# Mutating a nanobody against a plasmid stabilization protein

The target is a plasmid stabilization protein from the Microgenomates group.

Target sequence: MYEVYFSRTFDRNLKKIVKNNPKLKIKLRHQIELLSTNPKHPSLRLHKLSGENNWSISITSDIRIIFTIEENRILFNRIGSHDEVY

Starting nanobody, numbered sequentially like the target: EVQLVESGGGLVQPGGSLTLSCAASGSTSGIKDMAWYRQAPGKKRELVAGITRAGSTIYMDSVKGRFTISRDNAKNSVYLQMNSLRAEDTAVYYCAASRDSFIPFDVDYWGQGTLVTVSS

Here is the predicted structure of the unmutated complex.
């Protein structure tokens, strides 16, 4: 079971993105649960990034989460559109 | 209807520890997730830690390694062990409960809050 951590940047960006978008809330919940149970699921579009244990997953076609993973811990660092997170 | 009552707040020196407790009463069978939030003076209320009925946890990175959330489902209670306290942890701490997933955090019930002051 993974321990999940939010950076302050992630928490701030998450609140902004979901403020007026209830469908995005549902998709976020789904994708984060998939990551914890089946990280190879195709809809996640998991990508290895530069840096040690640095990854991204897709929430929607436009919105991604950038995170690091180490042992049983996940740190969600940023969420946003492609241009904002890369 | 659900009522949340926090306890355990107080004044503590930097490096000290406190344990916060929160008991839920009323129609508690629908509660899935519980959490602690905090609000420092002049700041927005922010998540500190959350826990599911099954025991999966989430933390803000700022409390990593210092705070531990735990839960007793039989007592409908949630706890926050706070160690290595710092001045920036000074805030009113709120218990929160949700009938749904805590990601994203849709809080259905709030407690009244308990003050934690960290100062020398």
């Amino acid at each position: 079971m993974y321990e999940v951590y939010f950076s302050r940047t992630f928490d701030r960006n998450l609140k902004k993105i979901v403020k007026n978008n209830p469908k995005l809330k549902i998709k976020l919940r789904h994708q984060i649960e998939l990551l914890s149970t089946n990280p190879k699921h195709p809809s996640l579009r998991l990508h290895k990034l530069s840096g040690e244990n640095n990854w991204s997953i897709s929430i929607t076609s436009d919105i991604r989460i950038i995170f690091t993973i180490e042992e049983n811990r996940i740190l969600f660092n940023r969420i946003g559109s492609h241009d904002e997170v890369y | 209807e659900v009522q949340l009552v926090e306890s355990g707040g107080g004044l503590v020196q930097p490096g000290g520890s406190l344990t916060l407790s929160c008991a839920a009463s009323g129609s508690t069978s629908g509660i899935k997730d519980m959490a602690w939030y905090r609000q420092a003076p002049g700041k927005k209320r922010e998540l500190v830690a959350g826990i599911t009925r099954a025991g999966s946890t989430i933390y803000m990175d700022s409390v990593k390694g210092r705070f531990t959330i735990s839960r007793d489902n039989a007592k409908n209670s949630v706890y926050l062990q706070m160690n290595s306290l710092r001045a920036e942890d000074t805030a009113v701490y709120y218990c929160a409960a949700s009938r749904d997933s805590f990601i994203p955090f849709d809080v259905d019930y709030w407690g009244q809050g308990t003050l934690v002051t960290v100062s020398s």

All structures and outcomes here are computed rather than measured, with each effect judged by comparing predicted interfaces.

1. The first candidate carries I58F, Y59R and P104E. In the nanobody's CDR2, Ile58 rests on target Val4 and Phe6, while Tyr59 hydrogen-bonds to both, backbone to backbone, and leans on target Tyr5. Pro104 in CDR3 has no regular partner. The modelled interface deteriorates, so the starting sequence remains the working design. No reliable pose emerges to show which mutation is responsible.

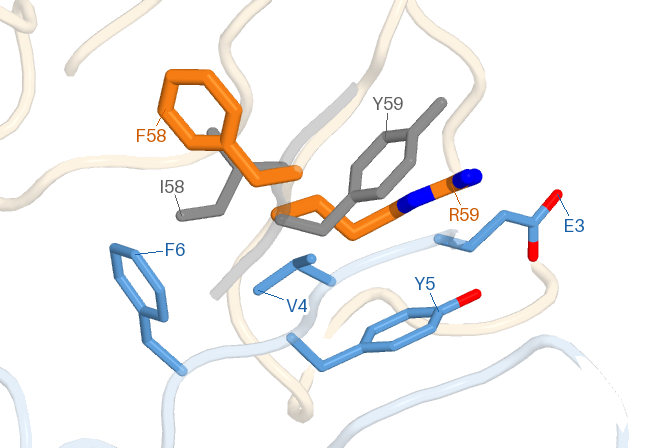
Y59R and I58F beside target Val4, Tyr5 and Phe6, with old side chains gray, new ones orange and target residues blue. Only one of the repeated predictions is pictured each time, with dashes for its possible hydrogen bonds; the text counts only contacts that most of the models share.

2. Next come S56F, S101P and I103F. Ser56 in CDR2 grazes target Met1, and in CDR3, Ser101 and Ile103 lie against target Arg29 and Ile32 respectively. This candidate is predicted to bind more tightly and becomes the working design. Phe56 spreads across target Val4, Ile32, Glu33 and Ser36, and Pro101 and Phe103 make backbone hydrogen bonds to Arg29, whose salt bridge moves from binder Asp100 to Asp33. The ring at 56 plausibly covers surface between strand and helix that serine cannot reach, though its contribution is not isolated.

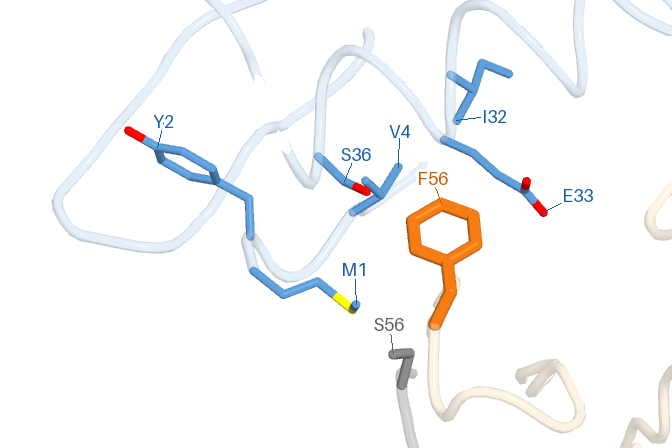
S56F with target Val4, Ile32, Glu33 and Ser36.

3. D33Y and Y59S replace the CDR1 aspartate paired with target Arg29 and the tyrosine lying on target Tyr5. Predicted affinity is lower, and neither is kept. Tyr33 finds no lasting partner, while Ser59 retains the backbone bonds and still touches Tyr5. The cost could come from the missing salt bridge, the smaller side chain at 59, or both.

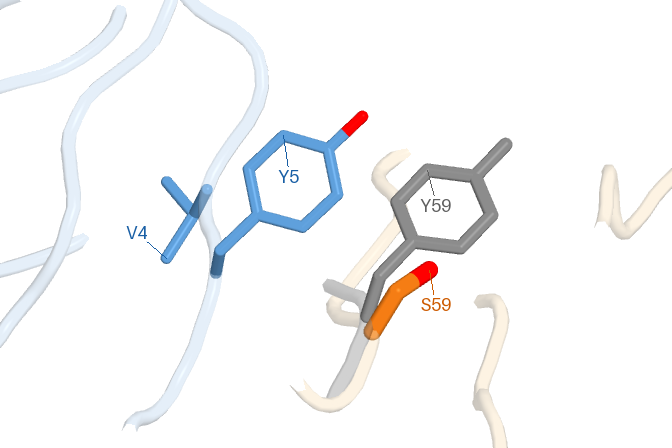
Y59S next to target Val4 and Tyr5.

4. This candidate combines T52R, F56Y and F105R. Thr52 skims target Arg29 and Glu33, Phe56 spans strand and helix, and Phe105 nestles among target Leu14, Val18, Lys25 and Leu28. It is a much poorer predicted binder and is dropped. With no dependable pose, the reason is conjecture, but both arginines would bring positive charge near positive target residues, and one replaces a ring in a largely nonpolar patch.

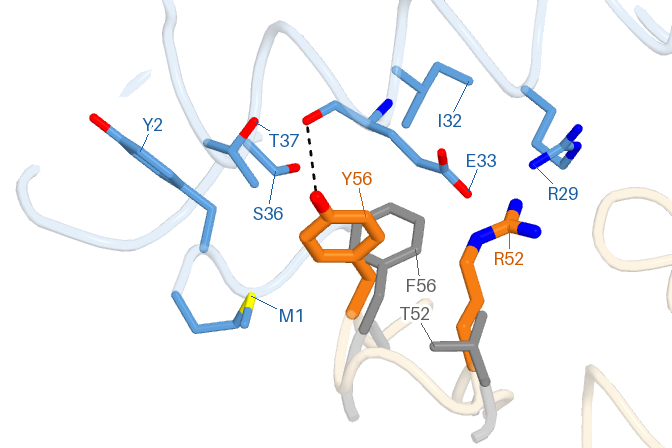
F56Y and T52R with target Arg29, Ile32, Glu33 and Ser36.

5. F56N and F103W alter the ring covering target Val4 and Ile32 and the residue whose backbone bonds to target Arg29. Predicted affinity is about the same, so the working design stands. The nanobody shifts: Asn56 only brushes target Met1, Trp103 settles against target Ile32 and Phe76, and binder Thr57 gains a backbone bond to Val4. These new contacts may offset those given up at 56.

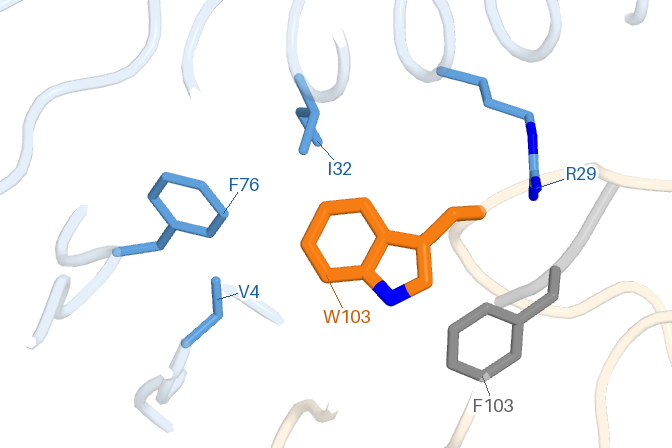
F103W among target Val4, Arg29, Ile32 and Phe76.

6. T52S trims a side chain at the fringe of target Arg29 and Glu33, and F105Y adds a hydroxyl to the ring against target Leu14, Val18, Lys25 and Leu28. The modelled interface improves, and both mutations are carried forward. Ser52 stays peripheral, but Tyr105 hydrogen-bonds to target Asp11 and lies along Leu14 and Lys15, while binder Phe102 takes over Lys25 and Leu28. The likely benefit is that the rings now divide the helical surface between them, with a polar anchor added.

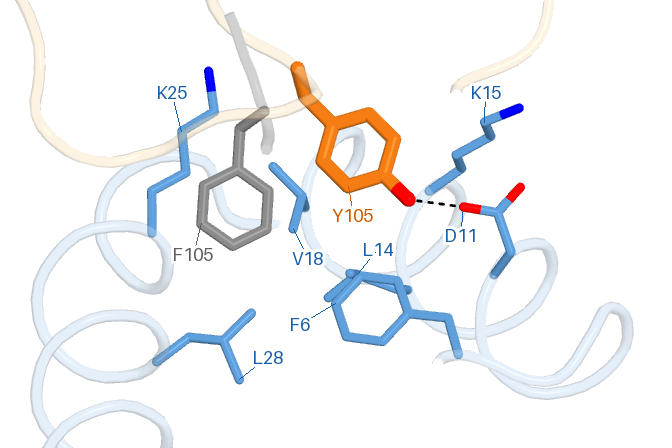
F105Y with target Asp11, Leu14, Lys15, Val18, Lys25 and Leu28.

7. S52E and F102E introduce glutamates. Ser52 lightly touches target Arg29 and Glu33, and Phe102 sits against target Val18, Lys25, Leu28 and Arg29. The candidate is predicted to bind far more weakly and is set aside. It cannot be placed on the target with confidence. Although lysine and arginine have positive tips, their stems are hydrocarbon, so together with valine and leucine they probably suit a ring better than a carboxylate.

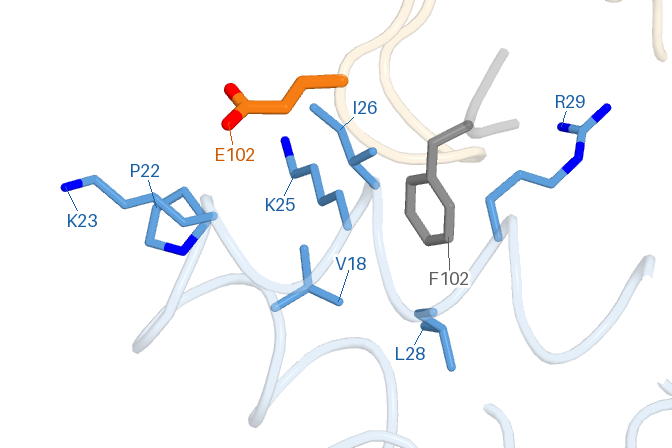
F102E laid onto the working design's pose, near target Val18, Lys25, Leu28 and Arg29.

8. With F102L and Y105L, leucines replace the ring on that same patch and the tyrosine bonded to target Asp11. The modelled interface holds roughly level, and the working design keeps its rings. Leu102 meets target Lys25 and Ile26, and Leu105 meets target Leu14 and Lys25. Nonpolar bulk seems able to serve here even without aromatic rings or the hydrogen bond.

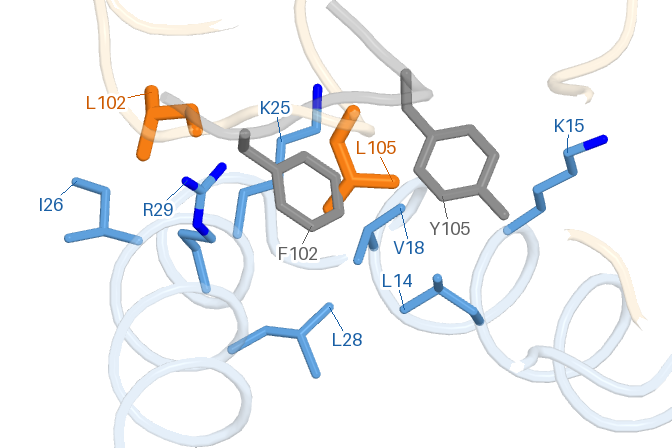
Y105L and F102L with target Leu14, Lys15, Lys25 and Ile26.

9. F56G, Y59F and Y105F remove the side chain reaching from target Val4 to the helix around Ile32, along with the hydroxyls of Tyr59, on target Tyr5, and Tyr105, bonded to target Asp11. Predicted affinity is much lower, so all are discarded. Phe59 preserves the old contacts, but Gly56 holds nothing, and Phe105 returns to target Leu28, which binder Phe102 loses. The changes at 56 and 105 are therefore the likelier causes.

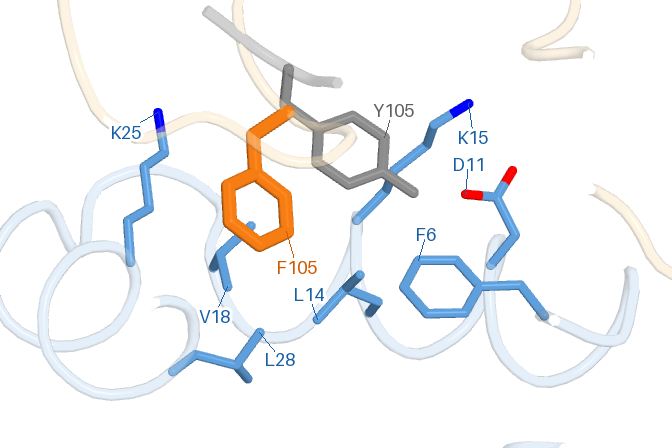
Y105F amid target Asp11, Leu14, Val18, Lys25 and Leu28.

10. The mutations here are F56H, F103W and D106K. Phe56 covers the patch around target Ile32, Phe103 leans on target Arg29, and Asp106 forms a salt bridge with target Lys25. The modelled interface deteriorates sharply, leaving the working design unchanged. No trustworthy pose is available. Repulsion between the new Lys106 and target Lys25 is a reasonable suspect, and the more polar ring at 56 may add to it.

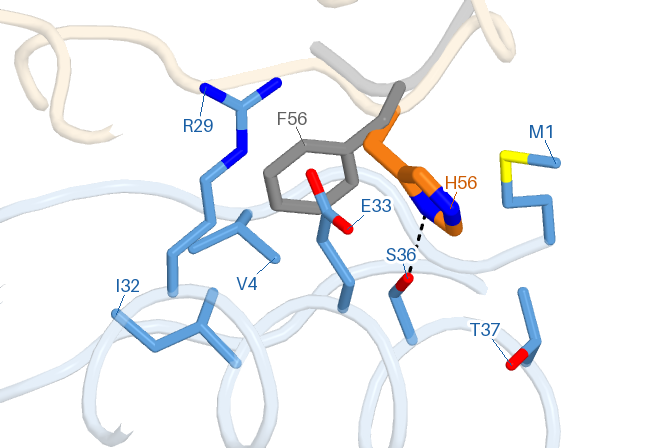
F56H beside target Val4, Arg29, Ile32, Glu33 and Ser36.

11. F56V, F102E and Y105Q exchange the aromatic residues lying on target Ile32, Leu28 and Leu14, respectively. The result is a far poorer predicted binder, which is not kept. Val56 reaches only target Glu33, Glu102 just grazes target Arg29, and Gln105 has no consistent contact. Stripping away so much nonpolar packing probably explains the drop.

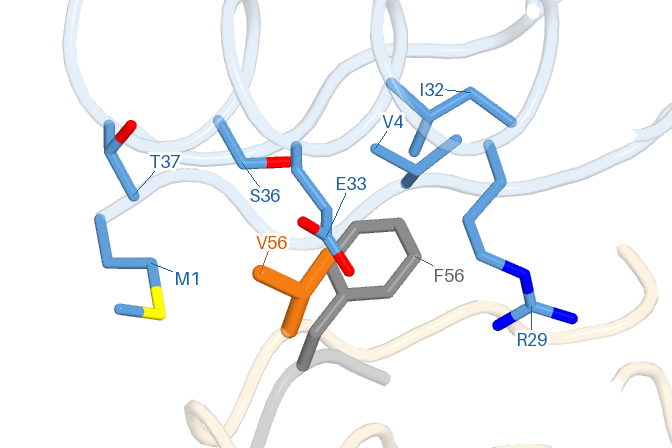
F56V with target Val4, Ile32, Glu33 and Ser36.

12. A54G, P101S and P104G change small loop residues. Ala54 has no stable target contact, Pro101 bonds through its backbone to target Arg29, and Pro104 brushes target Phe6. This candidate is predicted to bind much more tightly and becomes the working design. Neither glycine holds the target, and Ser101 scarcely meets Arg29, so their own contacts do not explain the gain. A more flexible CDR3 may seat its rings better, as binder Phe102 now reaches target Leu14.

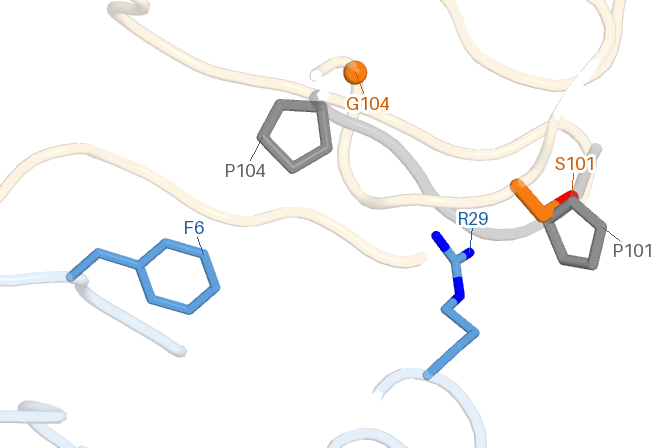
P101S and P104G with target Phe6 and Arg29.

13. F56S is paired with R99D. Phe56 rests on target Val4, Ile32, Glu33 and Ser36, whereas Arg99 in CDR3 has no persistent partner. Predicted affinity is lower, and the pair is rejected. Neither new residue engages the target steadily. Loss of the ring's packing is the simplest reading, although the charge reversal at 99 could act indirectly.

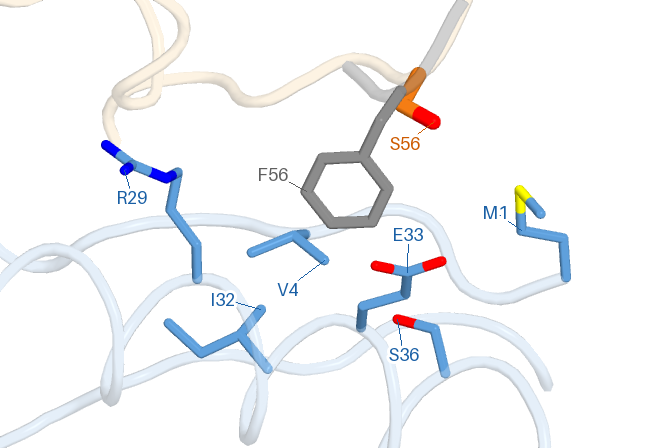
F56S near target Val4, Ile32, Glu33 and Ser36.

14. I58L, S101P and Y105F come together. Ile58 lies on target Val4 and Phe6, Ser101 skims target Arg29, and Tyr105 fits against target Phe6, Leu14 and Lys15 while bonding to Asp11. The modelled interface deteriorates greatly, and none is adopted. Leu58 keeps the same partners and Pro101 regains its backbone bond to Arg29, but Phe105 retains only Leu14 and Lys15. The missing hydroxyl may matter, as may a stiffer loop or the altered branching at 58.

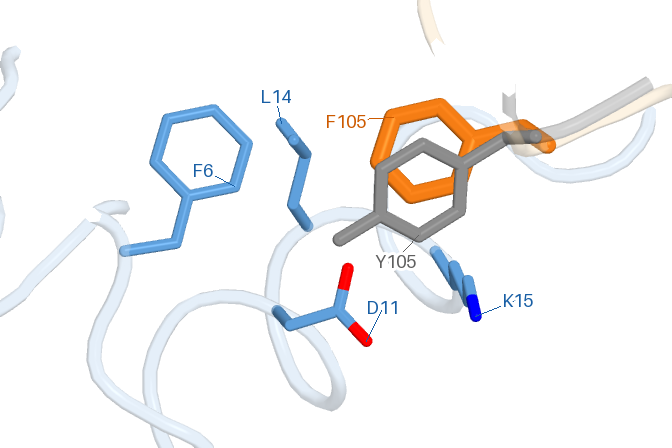
Y105F with target Phe6, Asp11, Leu14 and Lys15.

15. Y59I, S101G and Y105K affect the tyrosine paired with the target strand at Val4 to Phe6, the serine near target Arg29 and the tyrosine anchored on target Asp11. The candidate is predicted to bind much more weakly and goes no further. Its placement is too uncertain to read contacts from. Lysine could in principle pair with Asp11, but may be a poor substitute for a ring against target Phe6 and Leu14.

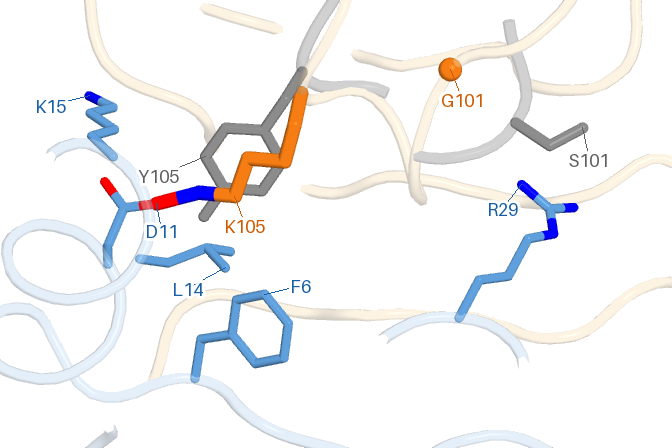
Y105K and S101G with target Phe6, Asp11, Leu14, Lys15 and Arg29.

16. F56L, I58L and F103L put leucine at positions that together cover target Val4, Phe6 and the helix face from Arg29 to Ser36. Predicted affinity is far lower, and the working design stays. Leu58 still meets Val4 and Phe6, but Leu56 keeps only target Glu33 and Leu103 hardly reaches target Ile32. This surface appears to need more breadth than leucine offers at 56 and 103.

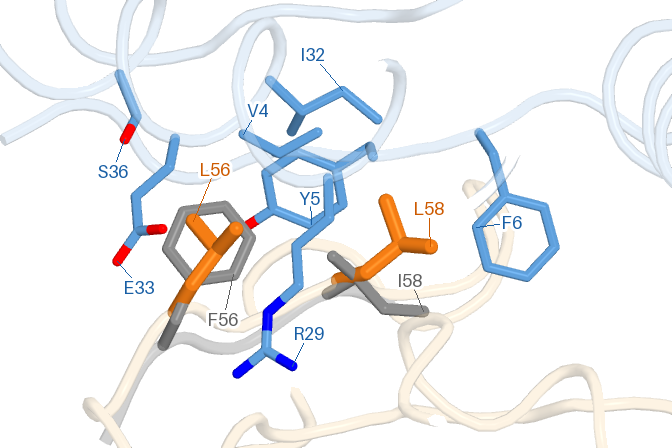
F56L and I58L beside target Val4, Phe6, Ile32 and Glu33.

17. D33A, F56S and Y105F change an aspartate faintly touching target Arg29, the ring over target Val4 and Ile32, and the tyrosine bonded to target Asp11. This is a much poorer predicted binder and is not retained. The pose shifts, with Ala33 disengaged and Ser56 merely grazing target Met1. Phe105 moves to target Lys25 and Leu28, while binder Phe102 loses Val18 and Lys25. Without its hydroxyl, the ring at 105 may compete for its neighbor's site, compounding the loss at 56.

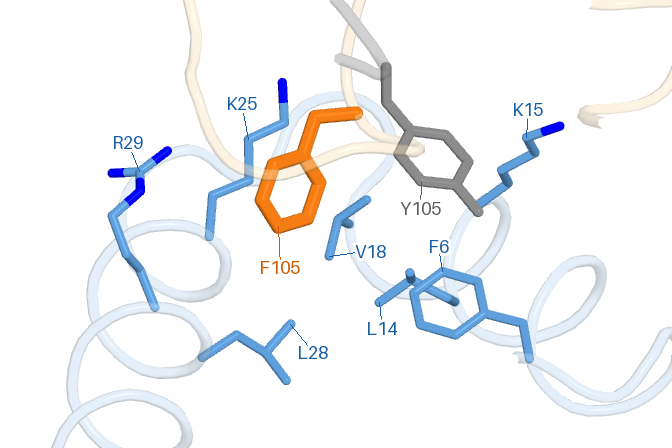
Y105F with target Leu14, Val18, Lys25 and Leu28.

The best design overall is candidate 12, a far better predicted binder than the start, with a confidently modelled interface. It carries T52S, A54G, S56F, I103F, P104G and F105Y, and position 101 is back to its original serine.

Final sequence: EVQLVESGGGLVQPGGSLTLSCAASGSTSGIKDMAWYRQAPGKKRELVAGISRGGFTIYMDSVKGRFTISRDNAKNSVYLQMNSLRAEDTAVYYCAASRDSFFGYDVDYWGQGTLVTVSS

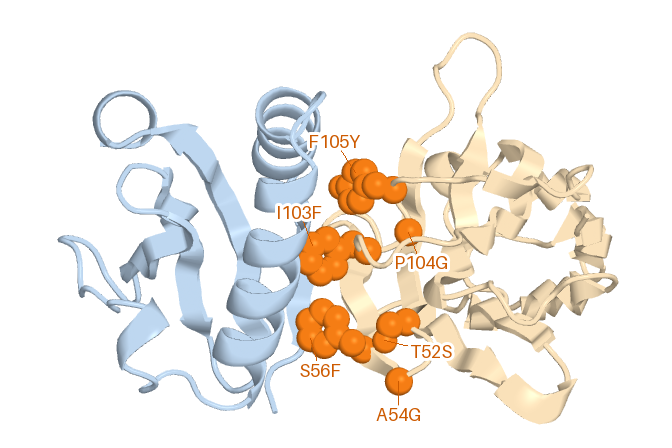
The final complex, with the target pale blue, the nanobody pale orange and side chains that differ from the start as orange spheres.

The predictions favor a binder that pairs its backbone with the target's strand and lays aromatic rings over the adjoining helices. Binder Tyr59 and Asp61 supply the backbone bonds along target Val4 to Phe6, supported by packing from binder Ile58, Met60 and Lys64. Broad nonpolar rings are favored at binder positions 56 and 103, around target Ile32. Position 102 suits a hydrophobic side chain against target Leu14, Val18, Lys25 and Leu28, and 105 suits a tyrosine that can bond to target Asp11, although leucines at both positions do about as well in an earlier working design. Binder Asp106 complements target Lys25, and the combination of Gly54, Ser101 and Gly104 is favored, perhaps for its flexibility.

Because the mutations come in groups, the warnings are inferences. The predictions disfavor candidates that put charges at binder positions 52, 102 or 105, reverse the charge at 106, return Tyr105 to phenylalanine, or shrink Phe56 without making up the packing elsewhere.